# Fitting a minibinder to a DUF4249 protein

A glutamate sits on a strand of this target, an acidic side chain amid a largely hydrophobic stretch of surface. The target is a DUF4249 family protein from the Bacteroidota/Chlorobiota group, possibly one domain of it, and the binder is a 74-residue helical miniprotein. Every structure and binding effect described here is predicted by computation, not measured.

Target sequence: MFSHFGLRRRVRWTFTVPLFLTAVLYLQGCDGGLAPPELKPFGSISGIITYSGSWPPADSLDDLRFIAMRFIPADTADFLQLNKMEISSSLDLFVDTDSFLIENVIPGGFFYSGVAQKFSIDLLAWRPVGLVEENGGIFEVEPASRTVVSIHVDFDHLPPFPPESQ

Starting binder: SKLKRMNKKKLGKMLMDHYDTMKKNAQEFYLKIQKAKKESGEALAKALKEKEETEAEQNKIVEEMVKITEALNQ

That glutamate is the target's Glu86. The binder's first helix runs past it, from the target's Ile121 and Leu123, over Leu82, to a patch formed by Pro41, Phe42, Ile106 and Pro107. The second helix touches Leu123. Each variant changes the binder and is compared with the parent sequence, the best design so far, which stays in place unless a variant beats it.

## The middle of the first helix

Q: What happens with arginine in place of Tyr19, alanine in place of Tyr30 and histidine in place of Asn73?

A: This variant is predicted to bind much more weakly, and it cannot be placed on the target with confidence. In the parent, Tyr19 lies against the target's Leu82, Glu86 and Ile87, hydrogen-bonding to Glu86 and the backbone of Met85 and Ile87. Tyr30 covers the target's Phe42, Ile106 and Pro107, while Asn73 only grazes Asp122. Removing both rings plausibly costs too much buried surface.

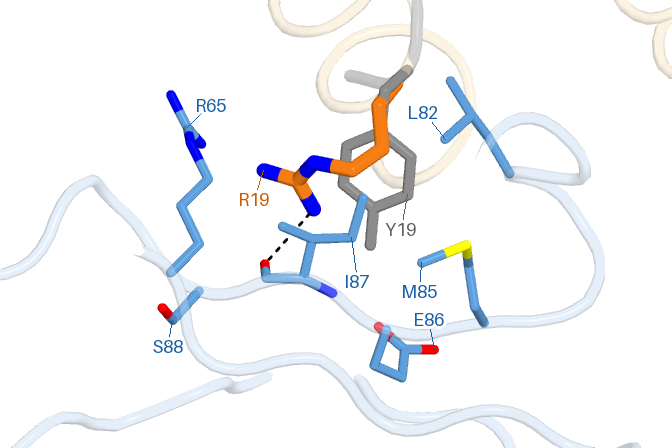
Arginine in place of Tyr19 near the target's Leu82, Met85, Glu86 and Ile87, with the old side chain gray, the new one orange and target residues blue. Here and below, any dashes link polar atoms that lie close in one sampled model; a bond that most other predictions lack is treated as absent in the text.

Q: What about valine in place of both Leu11 and Leu15, with leucine in place of Glu55?

A: The result is expected to be a stronger binder and becomes the parent sequence. Val11 loses steady contact with the target's Leu123, and Val15 keeps Leu123 but lets go of Leu82. Leu55 settles against the target's Asn83, which the glutamate only brushed. Tyr19 also loses its bond to the target's Met85 backbone, so the contacts offer no clear explanation for the gain.

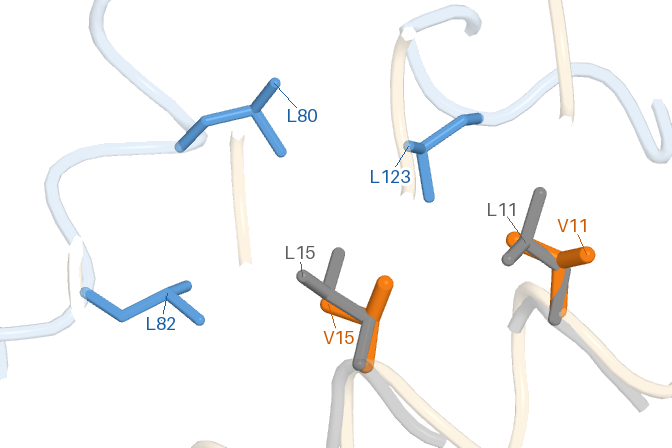
Valine in place of Leu11 and Leu15, with the target's Leu80, Leu82 and Leu123.

Q: How does the binder fare with lysine in place of Arg5, phenylalanine in place of Tyr19 and isoleucine in place of Leu31?

A: These changes are predicted to impair binding severely. Lys5 still meets the target's Ile121, and Ile31 still meets Pro41 and Phe42. Phe19 keeps the ring contacts, but without a hydroxyl it cannot hydrogen-bond to the target's Glu86 or Ile87 backbone. That is the most visible loss, though it is not tested separately.

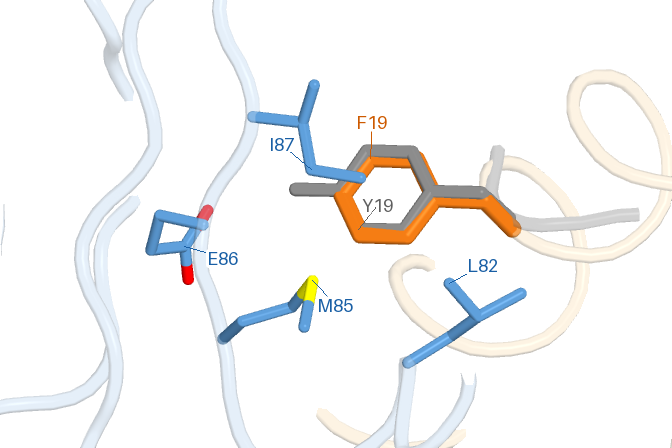
Phenylalanine in place of Tyr19, with the target's Leu82, Met85, Glu86 and Ile87.

## Along the strands to the target's Phe42

Q: What does leucine in place of Gln27 do?

A: It is predicted to improve binding and is carried forward. Glutamine touches the target's Phe42 and hydrogen-bonds to the Asn104 backbone. Leucine gives up that bond but nestles against Phe42, Asn104 and Ile106, while the binder's Lys23 picks up a bond to the same backbone. A hydrophobic side chain seems to suit this patch, with a neighbor supplying the polar partner.

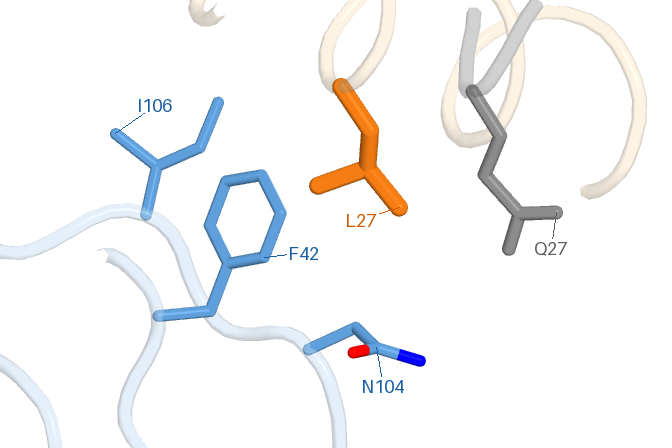
Leucine in place of Gln27, with the target's Phe42, Asn104 and Ile106.

Q: What follows from arginine in place of Lys23, glutamate in place of Leu55 and tyrosine in place of Thr69?

A: The variant is predicted to bind more tightly and takes over as the parent sequence. Arg23 preserves lysine's salt bridge to the target's Glu86 and its bonds to the Glu103 and Asn104 backbone. Position 55, glutamate again, leaves the target's Asn83. Tyr69 spans the target's Asp122 and Leu123, where threonine reaches only Leu123, and Val15 regains Leu82. The broader ring may help, but the credit belongs to the set.

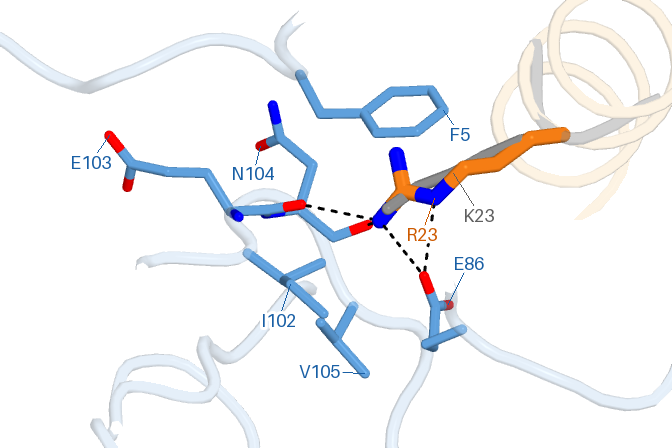
Arginine in place of Lys23, with the target's Glu86, Glu103 and Asn104.

Q: And leucine in place of Lys8, aspartate in place of Leu27 and phenylalanine in place of Tyr30?

A: A much weaker binder is expected. Leu8 stays on the target's Ile121 but loses the salt bridge that Lys8 makes with Asp122 in this parent. Asp27 reaches only the target's Phe42, putting a charge beside a hydrophobic patch. Phe30 keeps tyrosine's contacts and adds the target's Pro41, so the other changes look the likelier causes.

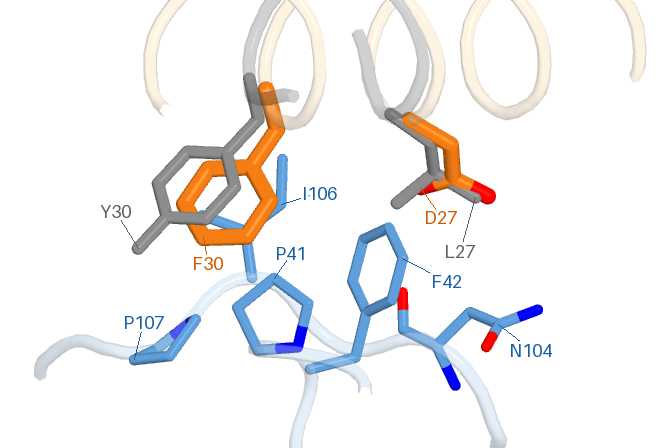
Phenylalanine in place of Tyr30 and aspartate in place of Leu27, with the target's Pro41, Phe42, Asn104, Ile106 and Pro107.

Q: What is the effect of lysine in place of Tyr19?

A: Lysine is predicted to impair binding. The binder shifts, and Lys19 hydrogen-bonds to the target's Leu82 and Met85 backbone while lying along those residues and Ile87. Despite its positive charge, it forms no salt bridge with the target's Glu86. A flexible chain apparently fills this spot less well than tyrosine's ring.

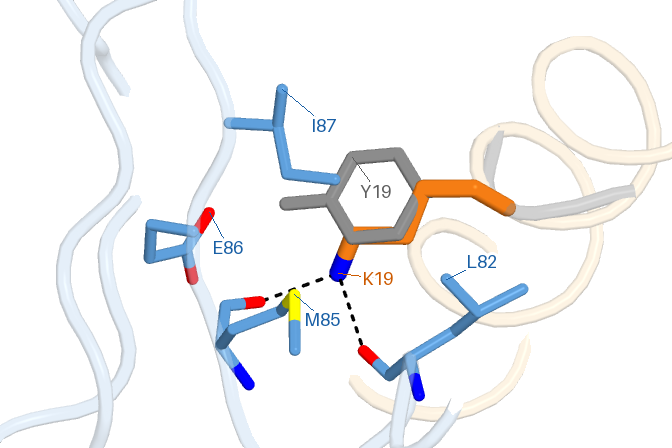
Lysine in place of Tyr19, with the target's Leu82, Met85, Glu86 and Ile87 and the old binder laid onto the new pose.

## The loop around the target's Asp122

Q: What comes of leucine in place of Arg5, tyrosine in place of Val11 and glycine in place of Asp20?

A: Together they are predicted to impair binding greatly. Leu5 keeps arginine's contact with the target's Ile121, and neither Tyr11 nor Gly20 touches the target steadily. Elsewhere, Val15 loses the target's Leu82 and Tyr19 loses Glu86. Glycine tends to destabilize helices, so the damage may be indirect.

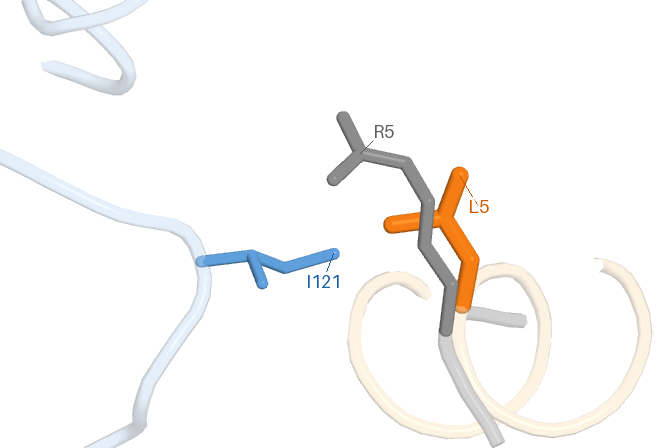
Leucine in place of Arg5, with the target's Ile121.

Q: How does glutamate in place of Tyr69 compare?

A: This variant is predicted to bind far more weakly. Glu69 touches the target's Leu123 and hydrogen-bonds to its backbone, but brings a negative charge close to Asp122. The binder shifts: Tyr30 gains the target's Lys40, while Tyr19 loses its bond to Glu86 and Leu31 leaves Pro41. Charge repulsion and the missing ring probably both contribute.

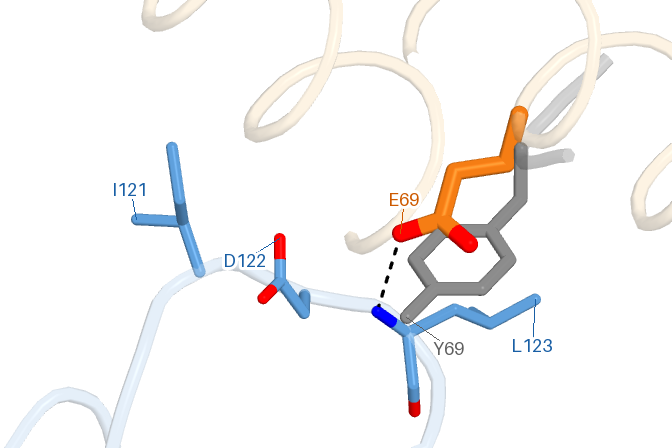
Glutamate in place of Tyr69, with the target's Ile121, Asp122 and Leu123 and the old binder laid onto the new pose.

## Across the binding face

Q: What happens with arginine in place of Lys9, tyrosine in place of Met22 and alanine in place of Arg23?

A: Binding is predicted to be much weaker. Arg9 finds a salt bridge with the target's Asp62, where the parent's lysine has no steady partner, and Tyr22 keeps methionine's contacts with Leu82 and Asn83. Ala23, however, is too short to reach the target's Glu86 or the Glu103 and Asn104 backbone. Losing that central network likely outweighs the new salt bridge.

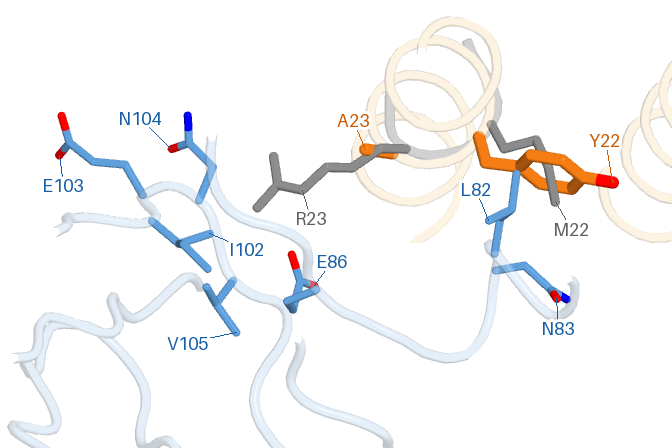
Alanine in place of Arg23 and tyrosine in place of Met22, with the target's Leu82, Asn83, Glu86, Glu103 and Asn104.

Q: What about serine in place of Gly12, phenylalanine in place of Tyr30 and serine in place of Tyr69?

A: This combination is expected to be a far weaker binder. Ser12 adds a hydrogen bond to the target's Lys118, and Phe30 touches the same residues as tyrosine. Ser69 keeps the target's Leu123 but no longer covers Asp122. Lost bulk there could matter, although this variant cannot clear the other changes.

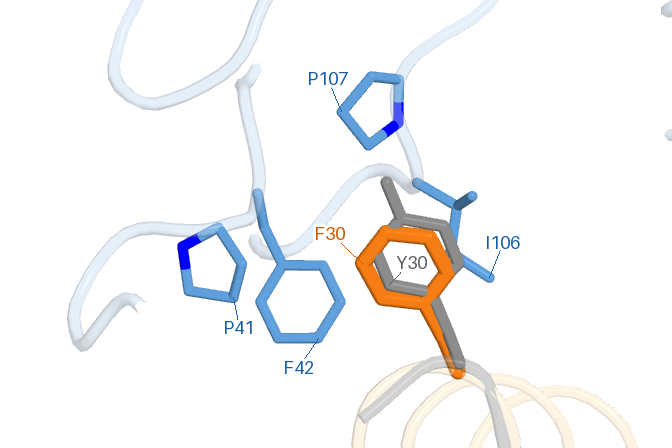
Phenylalanine in place of Tyr30, with the target's Pro41, Phe42, Ile106 and Pro107.

Q: How do tyrosine in place of Lys13, tryptophan in place of Leu27 and methionine in place of Leu31 work out?

A: They are predicted to impair binding sharply. Position 13 stays off the target, Trp27 keeps leucine's partners and adds a bond to the target's Asn104 backbone, and Met31 still meets Pro41 and Phe42. Val15 slips off the target's Leu123, but the contacts do little to explain so large a drop.

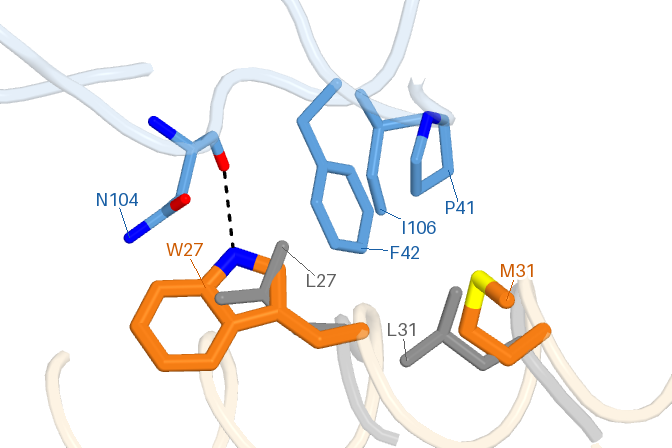
Tryptophan in place of Leu27 and methionine in place of Leu31, with the target's Pro41, Phe42, Asn104 and Ile106.

Q: What results from glutamate in place of Lys8, leucine in place of Tyr30 and threonine in place of Tyr69?

A: The variant is predicted to bind much more weakly, with no reliable placement on the target. Its contacts are therefore unknown. The changes reverse the charge that pairs with the target's Asp122 and remove rings from both ends of the interface, any of which might hurt.

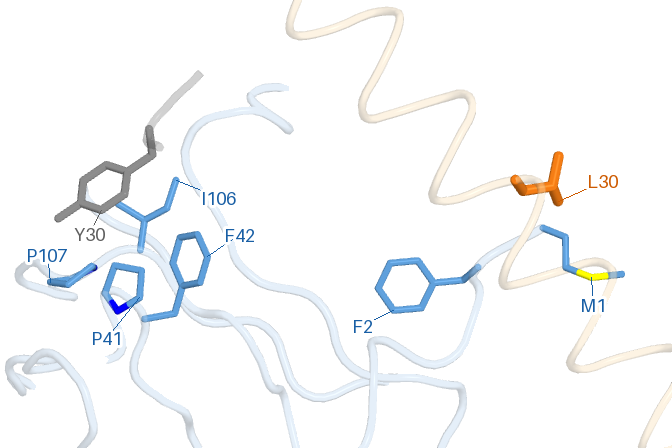
Leucine in place of Tyr30, with the target's Pro41, Phe42, Ile106 and Pro107 and the variant laid onto the earlier design's pose.

## The target's Asn104 and Asp122

Q: What do arginine in place of Lys9, glutamine in place of Leu27 and glutamate in place of Tyr69 do together?

A: They are expected to make a much weaker binder. Arg9 reaches the target's Asp62 and Ile121, but Gln27 trades leucine's wider hydrophobic contact for a bond to the Asn104 backbone. Glu69 again sits near the like charge of the target's Asp122. Both glutamine and glutamate are disfavored in the single-change comparisons, and Arg9 does not compensate.

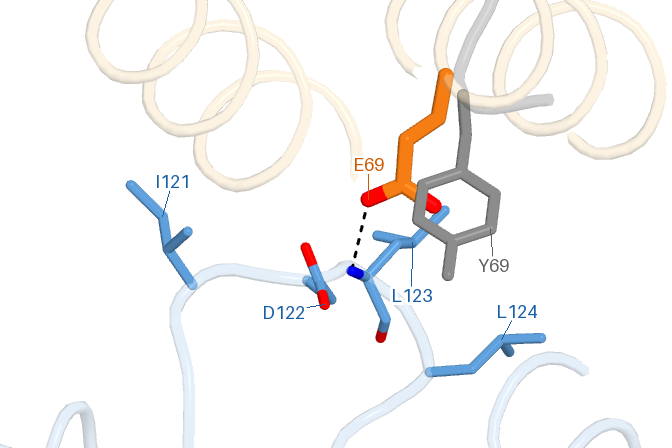
Glutamate in place of Tyr69, with the target's Ile121, Asp122, Leu123 and Leu124.

Q: And lysine in place of Arg23, again with glutamine in place of Leu27 and glutamate in place of Tyr69?

A: This variant is predicted to bind more weakly. Lys23 holds the target's Glu86 and Glu103 backbone, leaving the Asn104 backbone to Gln27. Glu69 remains beside the target's Asp122, and Arg5 loses Ile121. The contacts do not show why the penalty is milder than with Glu69 alone.

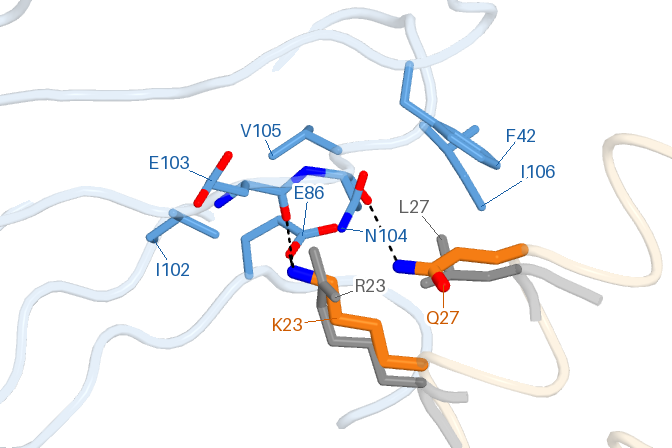
Lysine in place of Arg23 and glutamine in place of Leu27, with the target's Phe42, Glu86, Glu103, Asn104 and Ile106.

## The target's hydrophobic side chains

Q: What is the effect of phenylalanine in place of Lys8, valine in place of Tyr19 and methionine in place of Tyr69?

A: The set is predicted to impair binding. Phe8 touches the target's Ile121 but cannot pair with Asp122, while Met69 keeps tyrosine's partners. Val19 retains the target's Leu82 and Ile87 without any hydrogen bonding. Elsewhere, Val66 gains the target's Leu80, Val15 loses Leu82 and Met16 loses Ile87. Hydrophobic contact seems an incomplete substitute for the lost polar interactions.

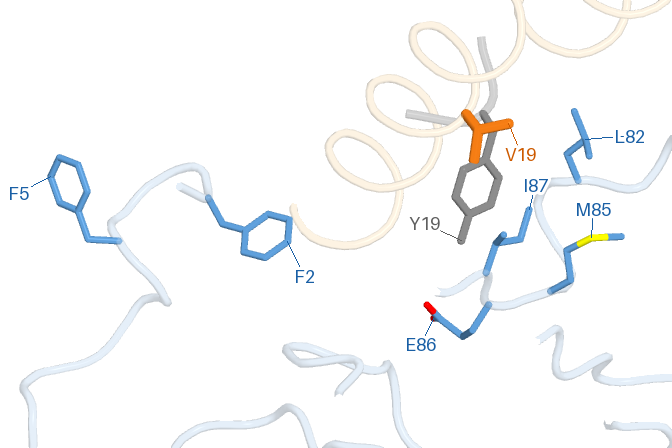
Valine in place of Tyr19, with the target's Leu82, Met85, Glu86 and Ile87.

Q: What does leucine in place of Lys9 do?

A: Predicted binding is about the same, so the parent sequence stays. Leu9 gains contact with the target's Ile121, while Val15 loses Leu82, Met16 loses Arg65 and Tyr19 loses its bond to Glu86. The gain and losses may cancel, and that particular tyrosine bond does not appear essential.

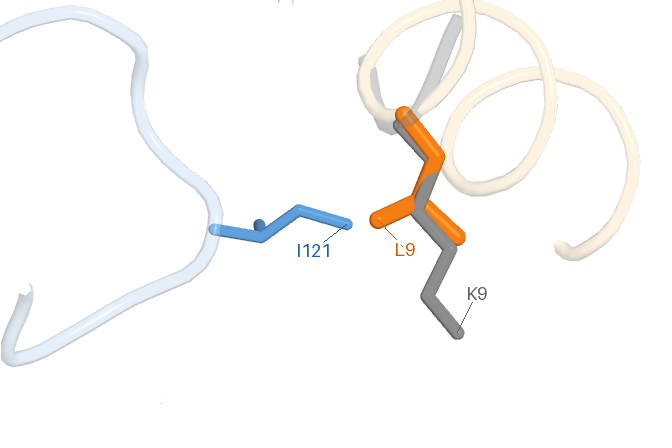
Leucine in place of Lys9, with the target's Ile121.

Q: What about alanine in place of Val15, leucine in place of Asp17 and valine in place of Leu27?

A: The variant is expected to bind about as well as the parent, and is not kept. The binder shifts, Ala15 only skims the target's Leu82 and Leu123, and Val27 reaches only Phe42. Position 17 stays off the target, and Met22 leaves the target's Asn83. The contacts do not explain why these losses are tolerated.

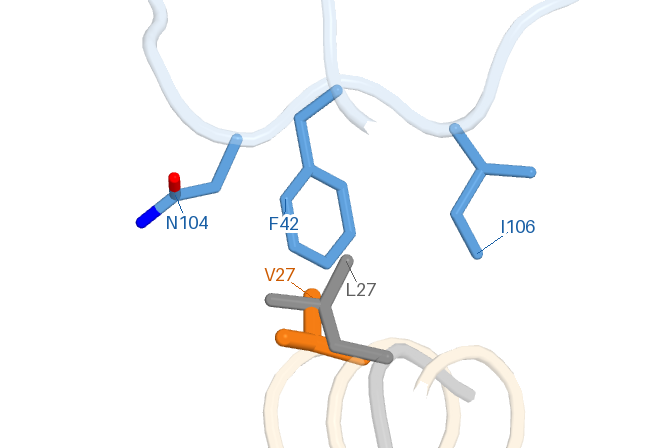
Valine in place of Leu27, with the target's Phe42, Asn104 and Ile106.

## What the target wants

The best design carries Val11, Val15, Arg23, Leu27 and Tyr69. It is predicted to bind much more tightly than the starting binder, with a confidently modelled interface.

Final binder: SKLKRMNKKKVGKMVMDHYDTMRKNALEFYLKIQKAKKESGEALAKALKEKEETEAEQNKIVEEMVKIYEALNQ

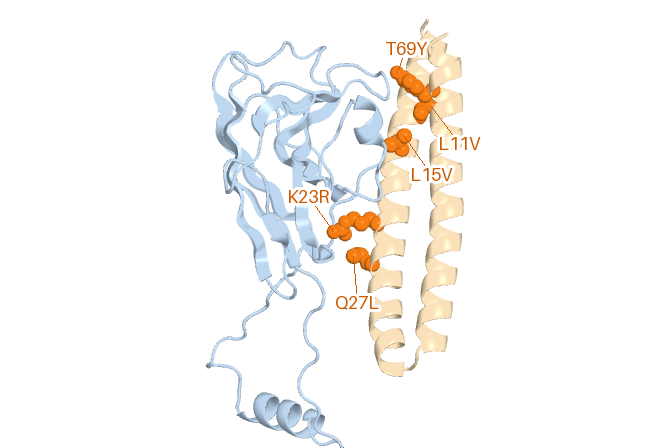
The final complex, with the target pale blue, the binder pale orange and side chains that differ from the start as orange spheres.

At the center, the predictions favor tyrosine at binder position 19, offering a ring to the target's Leu82 and Ile87 and a hydroxyl to nearby polar groups. Position 23 suits a long, positive side chain that links the target's Glu86 to the backbone around Glu103. The binder's Met16 and Met22 flank this core, though neither is tested alone.

At the target's Phe42 patch, they favor a medium hydrophobic residue at binder position 27, with Tyr30 and Leu31 beside it. At the other end, they favor a large, uncharged side chain at binder position 69 and a positive one at position 8 for the target's Asp122, while positions 11 and 15 can be small. Much of this rests on combined changes. The single changes argue most directly against glutamate at position 69, lysine at 19 and glutamine at 27.